# Side-chain substitutions in a nanobody against a DUF1428 protein

The target was a DUF1428 domain-containing protein from Bacillaceae, possibly a single domain of it. The site was a largely helical surface adjoined by strands and loops.

Target sequence: MYTTIYIYRVKRENVESFLDINEKASEIYLANGALEDNTYLADDISGDHGCSGLVDLIDIKDNEVVLFGQTVFRNKSHCEAVMKLVNDDEEINKLFNDMTEIIDLSKVVTASFIKAVN

Starting nanobody: EVQLVESGGGLVQPGGSLRLSCAASGFTISSSIMSWVRQAPGKGLEWIGRINSKGYTVYNPSLKSLVTISRDNSKNTLYLQMNSLRAEDTATYYCATDKGANFAVLNFDYWGQGTTVTVSS

Predicted structure:
Amino acid sequence: MYTTIYIYRVKRENVESFLDINEKASEIYLANGALEDNTYLADDISGDHGCSGLVDLIDIKDNEVVLFGQTVFRNKSHCEAVMKLVNDDEEINKLFNDMTEIIDLSKVVTASFIKAVN
Amino acid sequence: EVQLVESGGGLVQPGGSLRLSCAASGFTISSSIMSWVRQAPGKGLEWIGRINSKGYTVYNPSLKSLVTISRDNSKNTLYLQMNSLRAEDTATYYCATDKGANFAVLNFDYWGQGTTVTVSS
Repeated sequence: MYTTIYIYRVKRENVESFLDINEKASEIYLANGALEDNTYLADDISGDHGCSGLVDLIDIKDNEVVLFGQTVFRNKSHCEAVMKLVNDDEEINKLFNDMTEIIDLSKVVTASFIKAVN
Repeated sequence: EVQLVESGGGLVQPGGSLRLSCAASGFTISSSIMSWVRQAPGKGLEWIGRINSKGYTVYNPSLKSLVTISRDNSKNTLYLQMNSLRAEDTATYYCATDKGANFAVLNFDYWGQGTTVTVSS
């Protein structure tokens, strides 16, 4: 399993639009072979019990909502094949343009992971 | 073997225009997402915009009225047209290949060496 995660910081007035855009994009990822594509609202990101919270690692403004996104693939090669199809999709390019109007892409935190074998 | 070479930088007066070029070798630019990014002295990277394999462009909203990305597939060359340049547009400008791991994410693979633009009155 190969997964890519995203942390978004979205102004409160844009959260509904953000979720609508991501729902439409999710349908396109899944249609092109992604195994899963999910978006989550933050619940508790403040940390406790000796652990850091996400709030300690990224700058979150008072008017921002934090969301977590995850897309899952069989492996890295599968991810590359899916993304080649998705990135050329006409609707995805429109959704990407709409997304740039409501979030700062340079502030999106992302990472990719390979499932540990144990 | 993948190479990206930027050119066309230099000194320009405020309000001026400049076109940058990015010559690619070792791959076909029309088969990739290509981005322009810049780095002002002492600052982080700033994404300018990108063009996908079908020719669709998306721009950083703060720069969208000032820049145009195009390409010439027969020359395997990417272009950045910049207009109404200001002192804050002084930066090193890079072209980059973009894997596009998620449509809402920038994921740059290979970079050029950059070309420097100085906007000075």

All structures and binding outcomes described here were computed predictions, and none came from an experiment. Residues are numbered sequentially along each chain, not by an antibody scheme.

Initially, the binder's CDR2 lay along target N87, D88, N93, F96 and N97, while CDR3 reached target Y6, Y29 and nearby nonpolar residues. Each step modified the best design so far, called the template, and was compared with it.

## N52S

In CDR2, N52 hydrogen-bonded to target N93 and the backbone of target N87. The N52S mutant was predicted to bind more avidly and became the template. Serine bonded to target D88 instead, as did the backbones of binder S53 and K54, while binder Y56 settled against it. This closer engagement of the carboxylate may have outweighed losses elsewhere, including the salt bridge from binder K99 to target E80.

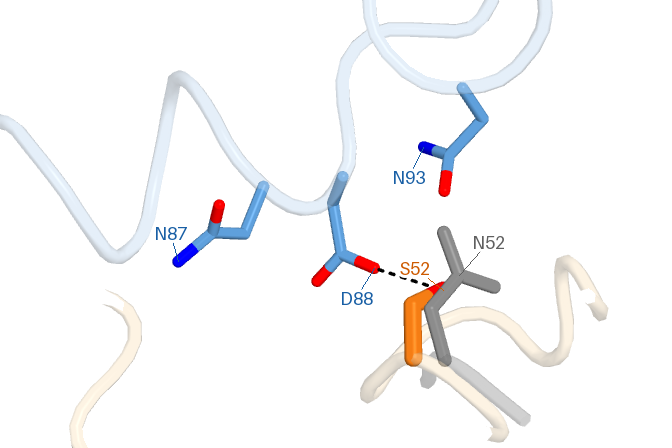
N52S near target N87, D88 and N93, with the old side chain gray, the new one orange and target residues blue. Dashes in these pictures mark polar contacts in a single prediction; only those that persist from model to model count as bonds in the text.

## S52I

S52I replaced the hydroxyl bonded to target D88 with a branched hydrocarbon. The variant was expected to keep roughly the template's affinity, and serine stayed. The pose shifted, with isoleucine resting against target D88 and E90 and binder S53 forming a new bond to D88. The interface could apparently compensate for the missing hydroxyl.

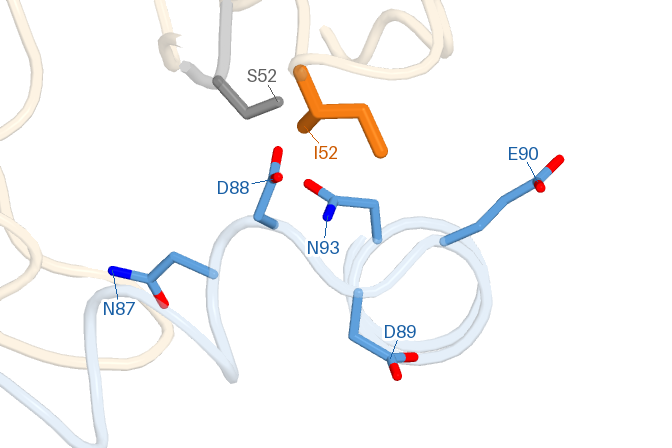
S52I beside target D88, E90 and N93.

## K54H and Y59H

Histidines replaced K54, which lay against target D88 and bonded to it through the backbone, and Y59, which grazed target N97 and T100. Predicted binding was judged worse. H54 bonded to the backbone of target D88, but the contacts that binder S52 and Y56 made with that aspartate disappeared. This rearrangement may explain the loss, although the step did not separate the substitutions.

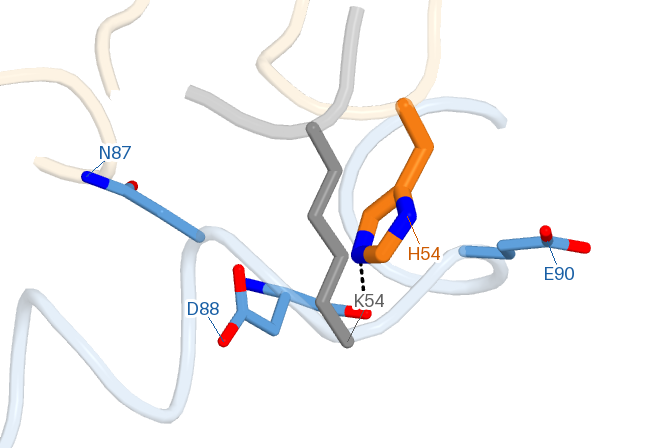
K54H near target N87, D88 and E90.

## Y56F and F103G

Binder Y56 lay against target D88, E90 and N93, while F103 in CDR3 sat among target I21, A25, Y29, L95, F96 and M99. With Y56F and F103G introduced, computed affinity fell. F56 kept the tyrosine's partners, whereas G103 only brushed target Y29. Emptying the hydrophobic pocket was therefore the likelier cause, though neither change was tested alone.

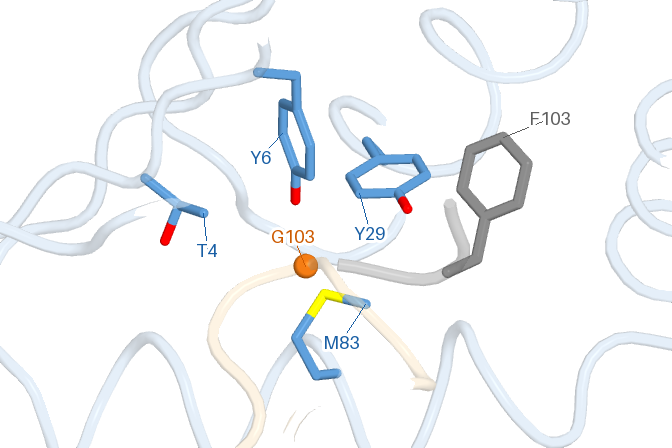
F103G near target Y6, Y29 and M83, with the old binder superimposed on the new pose.

## Y56W

Y56W enlarged the ring that met target D88, E90 and N93. Relative to the template, it weakened the modelled association. Tryptophan retained E90 and N93 but lost D88, suggesting that the bulkier ring fitted this polar surface less well.

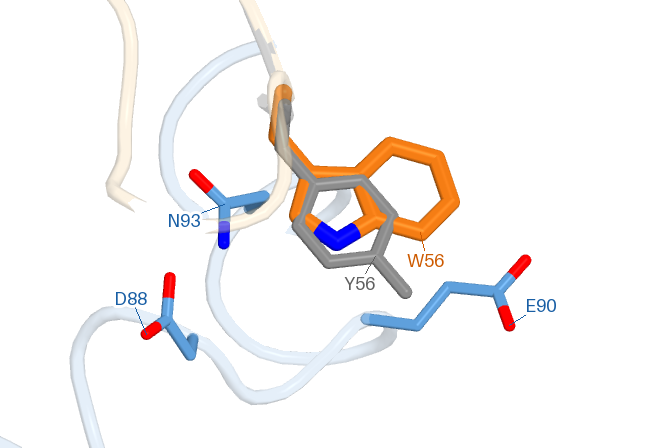
Y56W beside target D88, E90 and N93.

## S52D and K54R

S52D and K54R altered two residues that hydrogen-bonded to target D88. The resulting interface was predicted to bind far worse. No reliable pose emerged from which to read contacts. Repulsion between the new aspartate and target D88 and E90 was plausible, but the arginine could also have contributed.

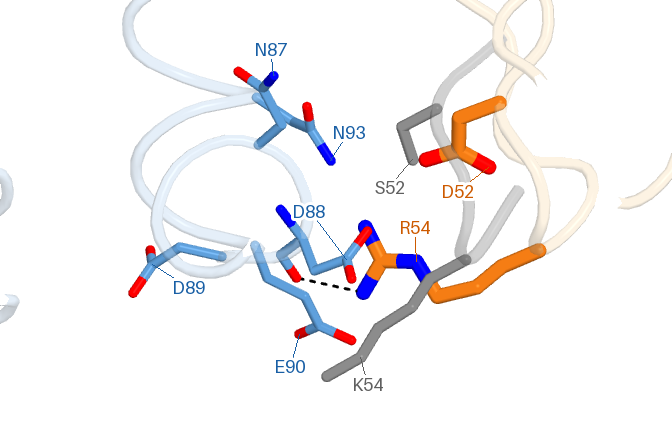
S52D and K54R with target D88, D89 and E90.

## F103S

F103S put a small polar group in place of the ring lodged among target I21, A25, Y29, L95, F96 and M99. The mutant was expected to bind far less avidly than the template. It could not be placed with confidence, consistent with the ring serving as a hydrophobic anchor.

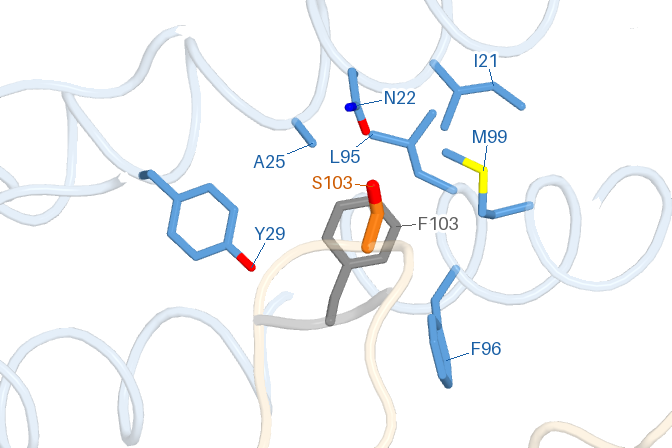
F103S with target I21, A25, L95, F96 and M99.

## Y56D

Y56D exchanged the ring covering target D88, E90 and N93 for a short acid. The variant was predicted to suffer a large loss of affinity. Its pose was uncertain, but both lost ring packing and repulsion from the target's carboxylates probably counted against it.

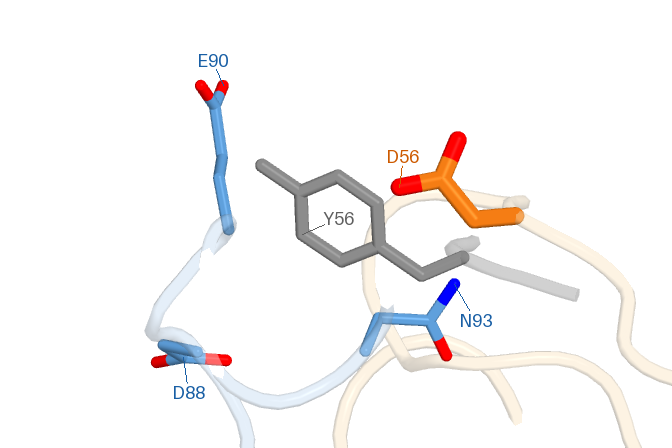
Y56D with target D88, E90 and N93.

## N102K

N102K lengthened a CDR3 residue that touched target Y6 and bonded to it through the backbone. Modelled binding was judged better, and the variant became the template. Lysine kept those contacts, lay against target Y29, hydrogen-bonded to target N22 and formed a salt bridge with target D37. Its reach and positive charge seemed to suit these more distant partners.

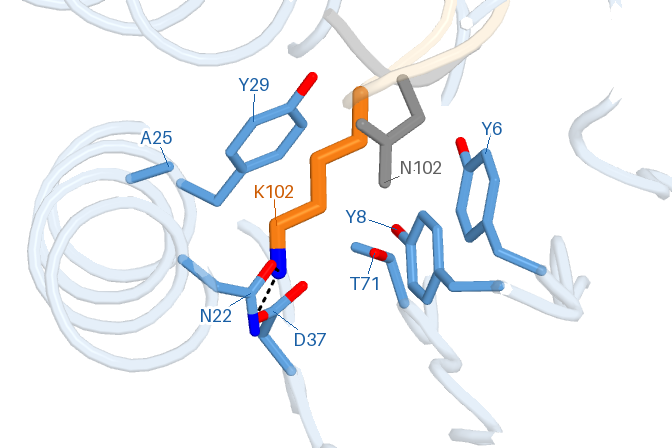
N102K among target Y6, N22, Y29 and D37.

## F103Y

Binder F103 now contacted target I21, N22, A25, L95, F96 and M99. With F103Y introduced, predicted affinity fell. Tyrosine bonded to target N22 and reached Y8, but left I21, A25 and L95, and neighbouring CDR3 residues lost packing on target S106 and V108. Accommodating the hydroxyl apparently cost more than its bond returned.

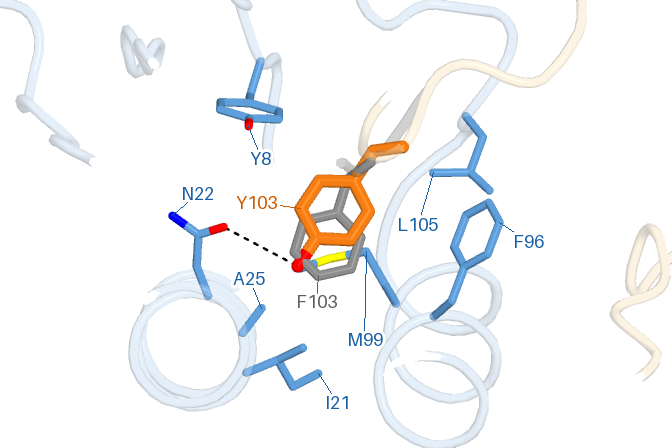
F103Y among target Y8, N22, F96 and M99.

## F103W

F103W placed a larger ring in the same pocket. It left the computed association essentially unaltered, and phenylalanine was retained. Like tyrosine, tryptophan reached target Y8 and bonded to N22, but it also preserved all of phenylalanine's partners. Keeping that nonpolar packing seemed to matter more than adding a hydrogen bond.

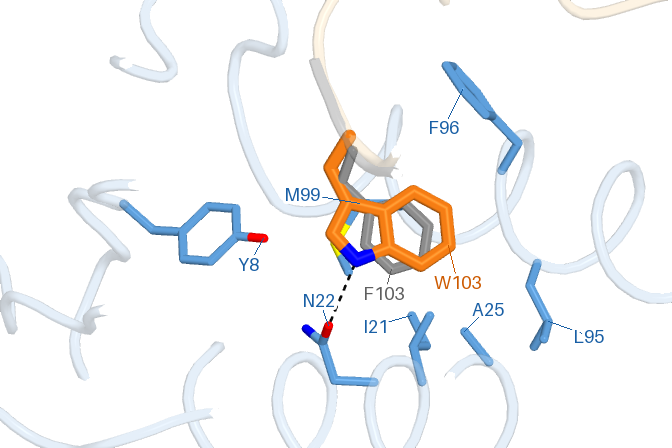
F103W among target Y8, I21, N22, L95 and F96.

## A101G and K102G

Glycines replaced A101, which only skimmed target Y6, Y29, M83 and F96, and K102, which engaged target Y6, N22, Y29 and D37. This interface bound worse in the prediction. The G102 backbone bonded to both target tyrosines, but the lysine's packing, salt bridge and bond to N22 were gone, which probably accounted for the decline.

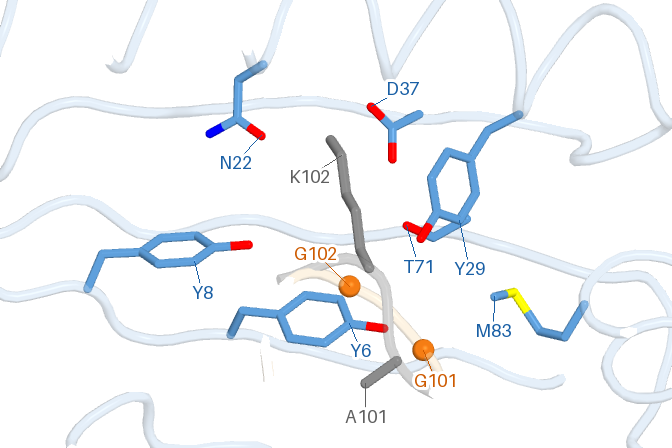
A101G and K102G near target Y6, N22, Y29 and D37.

## S32Y and A101G

S32Y changed a CDR1 residue with no persistent target contact, while A101G removed the methyl near target Y6, Y29, M83 and F96. The mutant was predicted to bind more avidly and became the template. Neither new residue gained a partner, so their own contacts did not explain the result, and neither could be credited alone. New hydrogen bonds from binder R50 to target N93 and from the binder K102 backbone to target Y8 suggested an indirect effect.

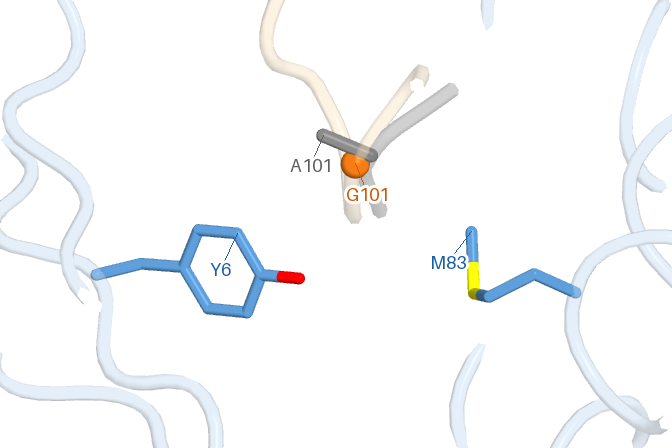
A101G near target Y6 and M83.

## Y56E and F103M

Y56E and F103M replaced the rings on target D88, E90 and N93 and in the hydrophobic pocket, respectively. The variant was expected to lose much of its affinity. E56 made only a hydrogen bond to target N93, and binder S52 and K54 lost their bonds to target D88. M103 touched target A25, I92, L95 and F96 but missed I21, N22 and M99. Charge repulsion and poorer pocket filling may both have contributed.

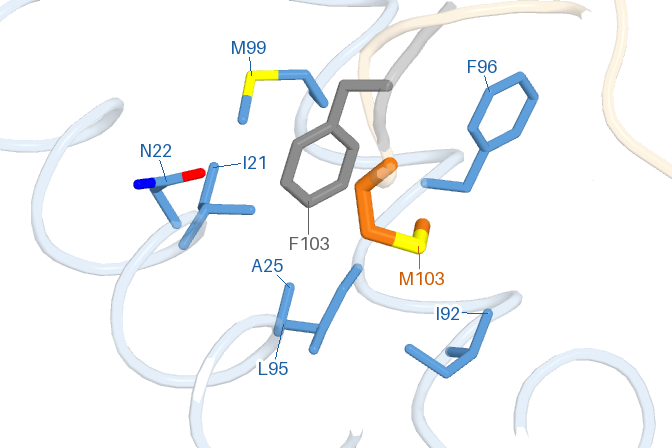
F103M among target A25, I92, L95 and F96.

## Y59H

Y59H, now alone, altered a residue in glancing contact with target N97 and T100. Predicted binding was judged about equivalent, and the template stood. Histidine made the same light contacts, although the salt bridge from binder K64 to target E101 disappeared. This tolerance suggested that K54H had caused the earlier paired loss, albeit on a different template.

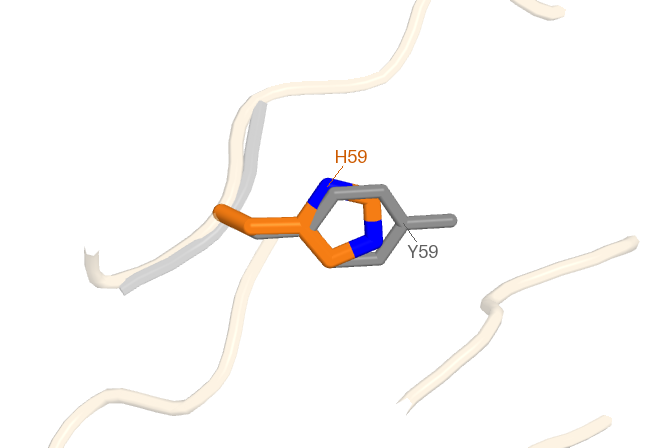
Y59H, with no target residue near enough to be drawn.

## K102N

K102N restored asparagine where lysine lay along target Y6, A25 and Y29 and bonded to N22 and D37. It weakened the modelled association. The N102 backbone bonded to target Y6, Y8 and Y29, but the links to N22 and D37 were lost, as was a backbone bond between binder V105 and target L105. This again pointed to the value of lysine's length and charge.

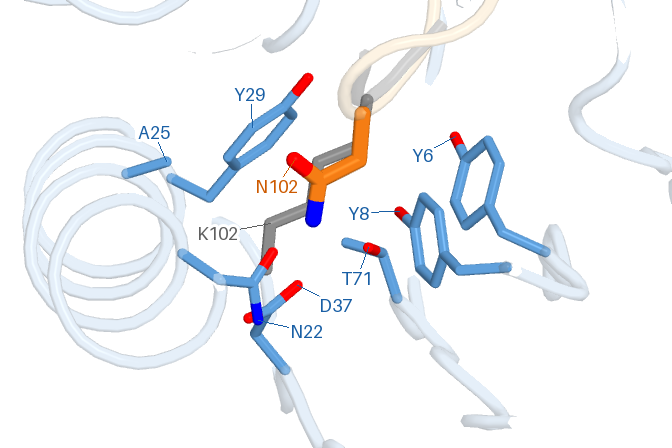
K102N among target Y6, Y8, N22, Y29 and D37.

## I33G

I33G removed a CDR1 side chain that rested on target N87. The interface was predicted to bind about as well, and the template was kept. Glycine made no lasting contact, while the binder K99 backbone gained a bond to target N87. The isoleucine's contribution was presumably small or readily replaced.

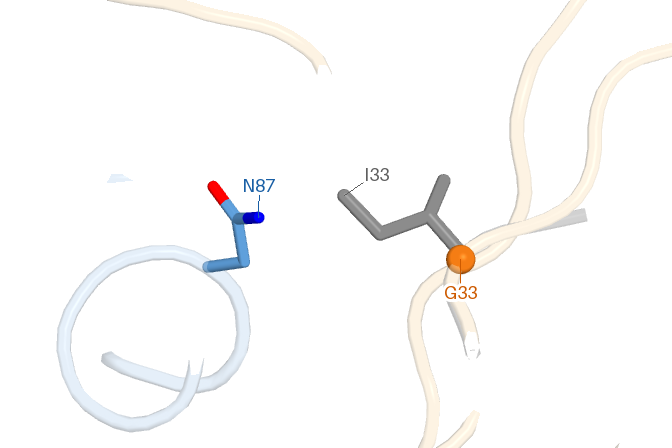
I33G beside target N87.

## The resulting design and the target's preferences

The best design carried S32Y, N52S, A101G and N102K. It had a confidently modelled interface and was predicted to bind far better than the starting nanobody.

Final sequence: EVQLVESGGGLVQPGGSLRLSCAASGFTISSYIMSWVRQAPGKGLEWIGRISSKGYTVYNPSLKSLVTISRDNSKNTLYLQMNSLRAEDTATYYCATDKGGKFAVLNFDYWGQGTTVTVSS

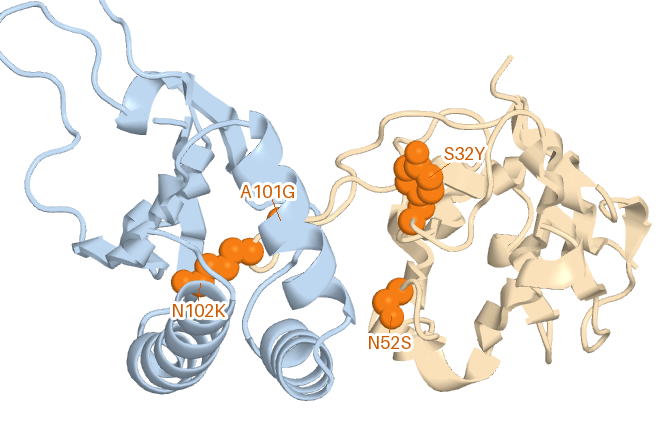
The final complex, with the target pale blue, the binder pale orange and side chains differing from the start as orange spheres.

The predictions favored a binder that held this target through both CDR3 and CDR2. In CDR3, they preferred phenylalanine or tryptophan at position 103, filling the pocket of target I21, A25, L95, F96 and M99, and the long, positive lysine at 102, reaching target N22 and D37. In CDR2, they favored tyrosine at 56 and a loop gathered around target D88, with serine or isoleucine at 52 and lysine at 54. Binder Y32 and G101 helped when introduced together, whereas positions 33 and 59 tolerated the substitutions tried.

The predictions disfavored serine or tyrosine at binder position 103, a shorter residue at 102, and tryptophan at 56. Glycine and methionine at 103 also fared poorly, though only paired variants tested them. Every variant that placed an acidic side chain at 52 or 56, facing target D88 and E90, was predicted to bind far worse.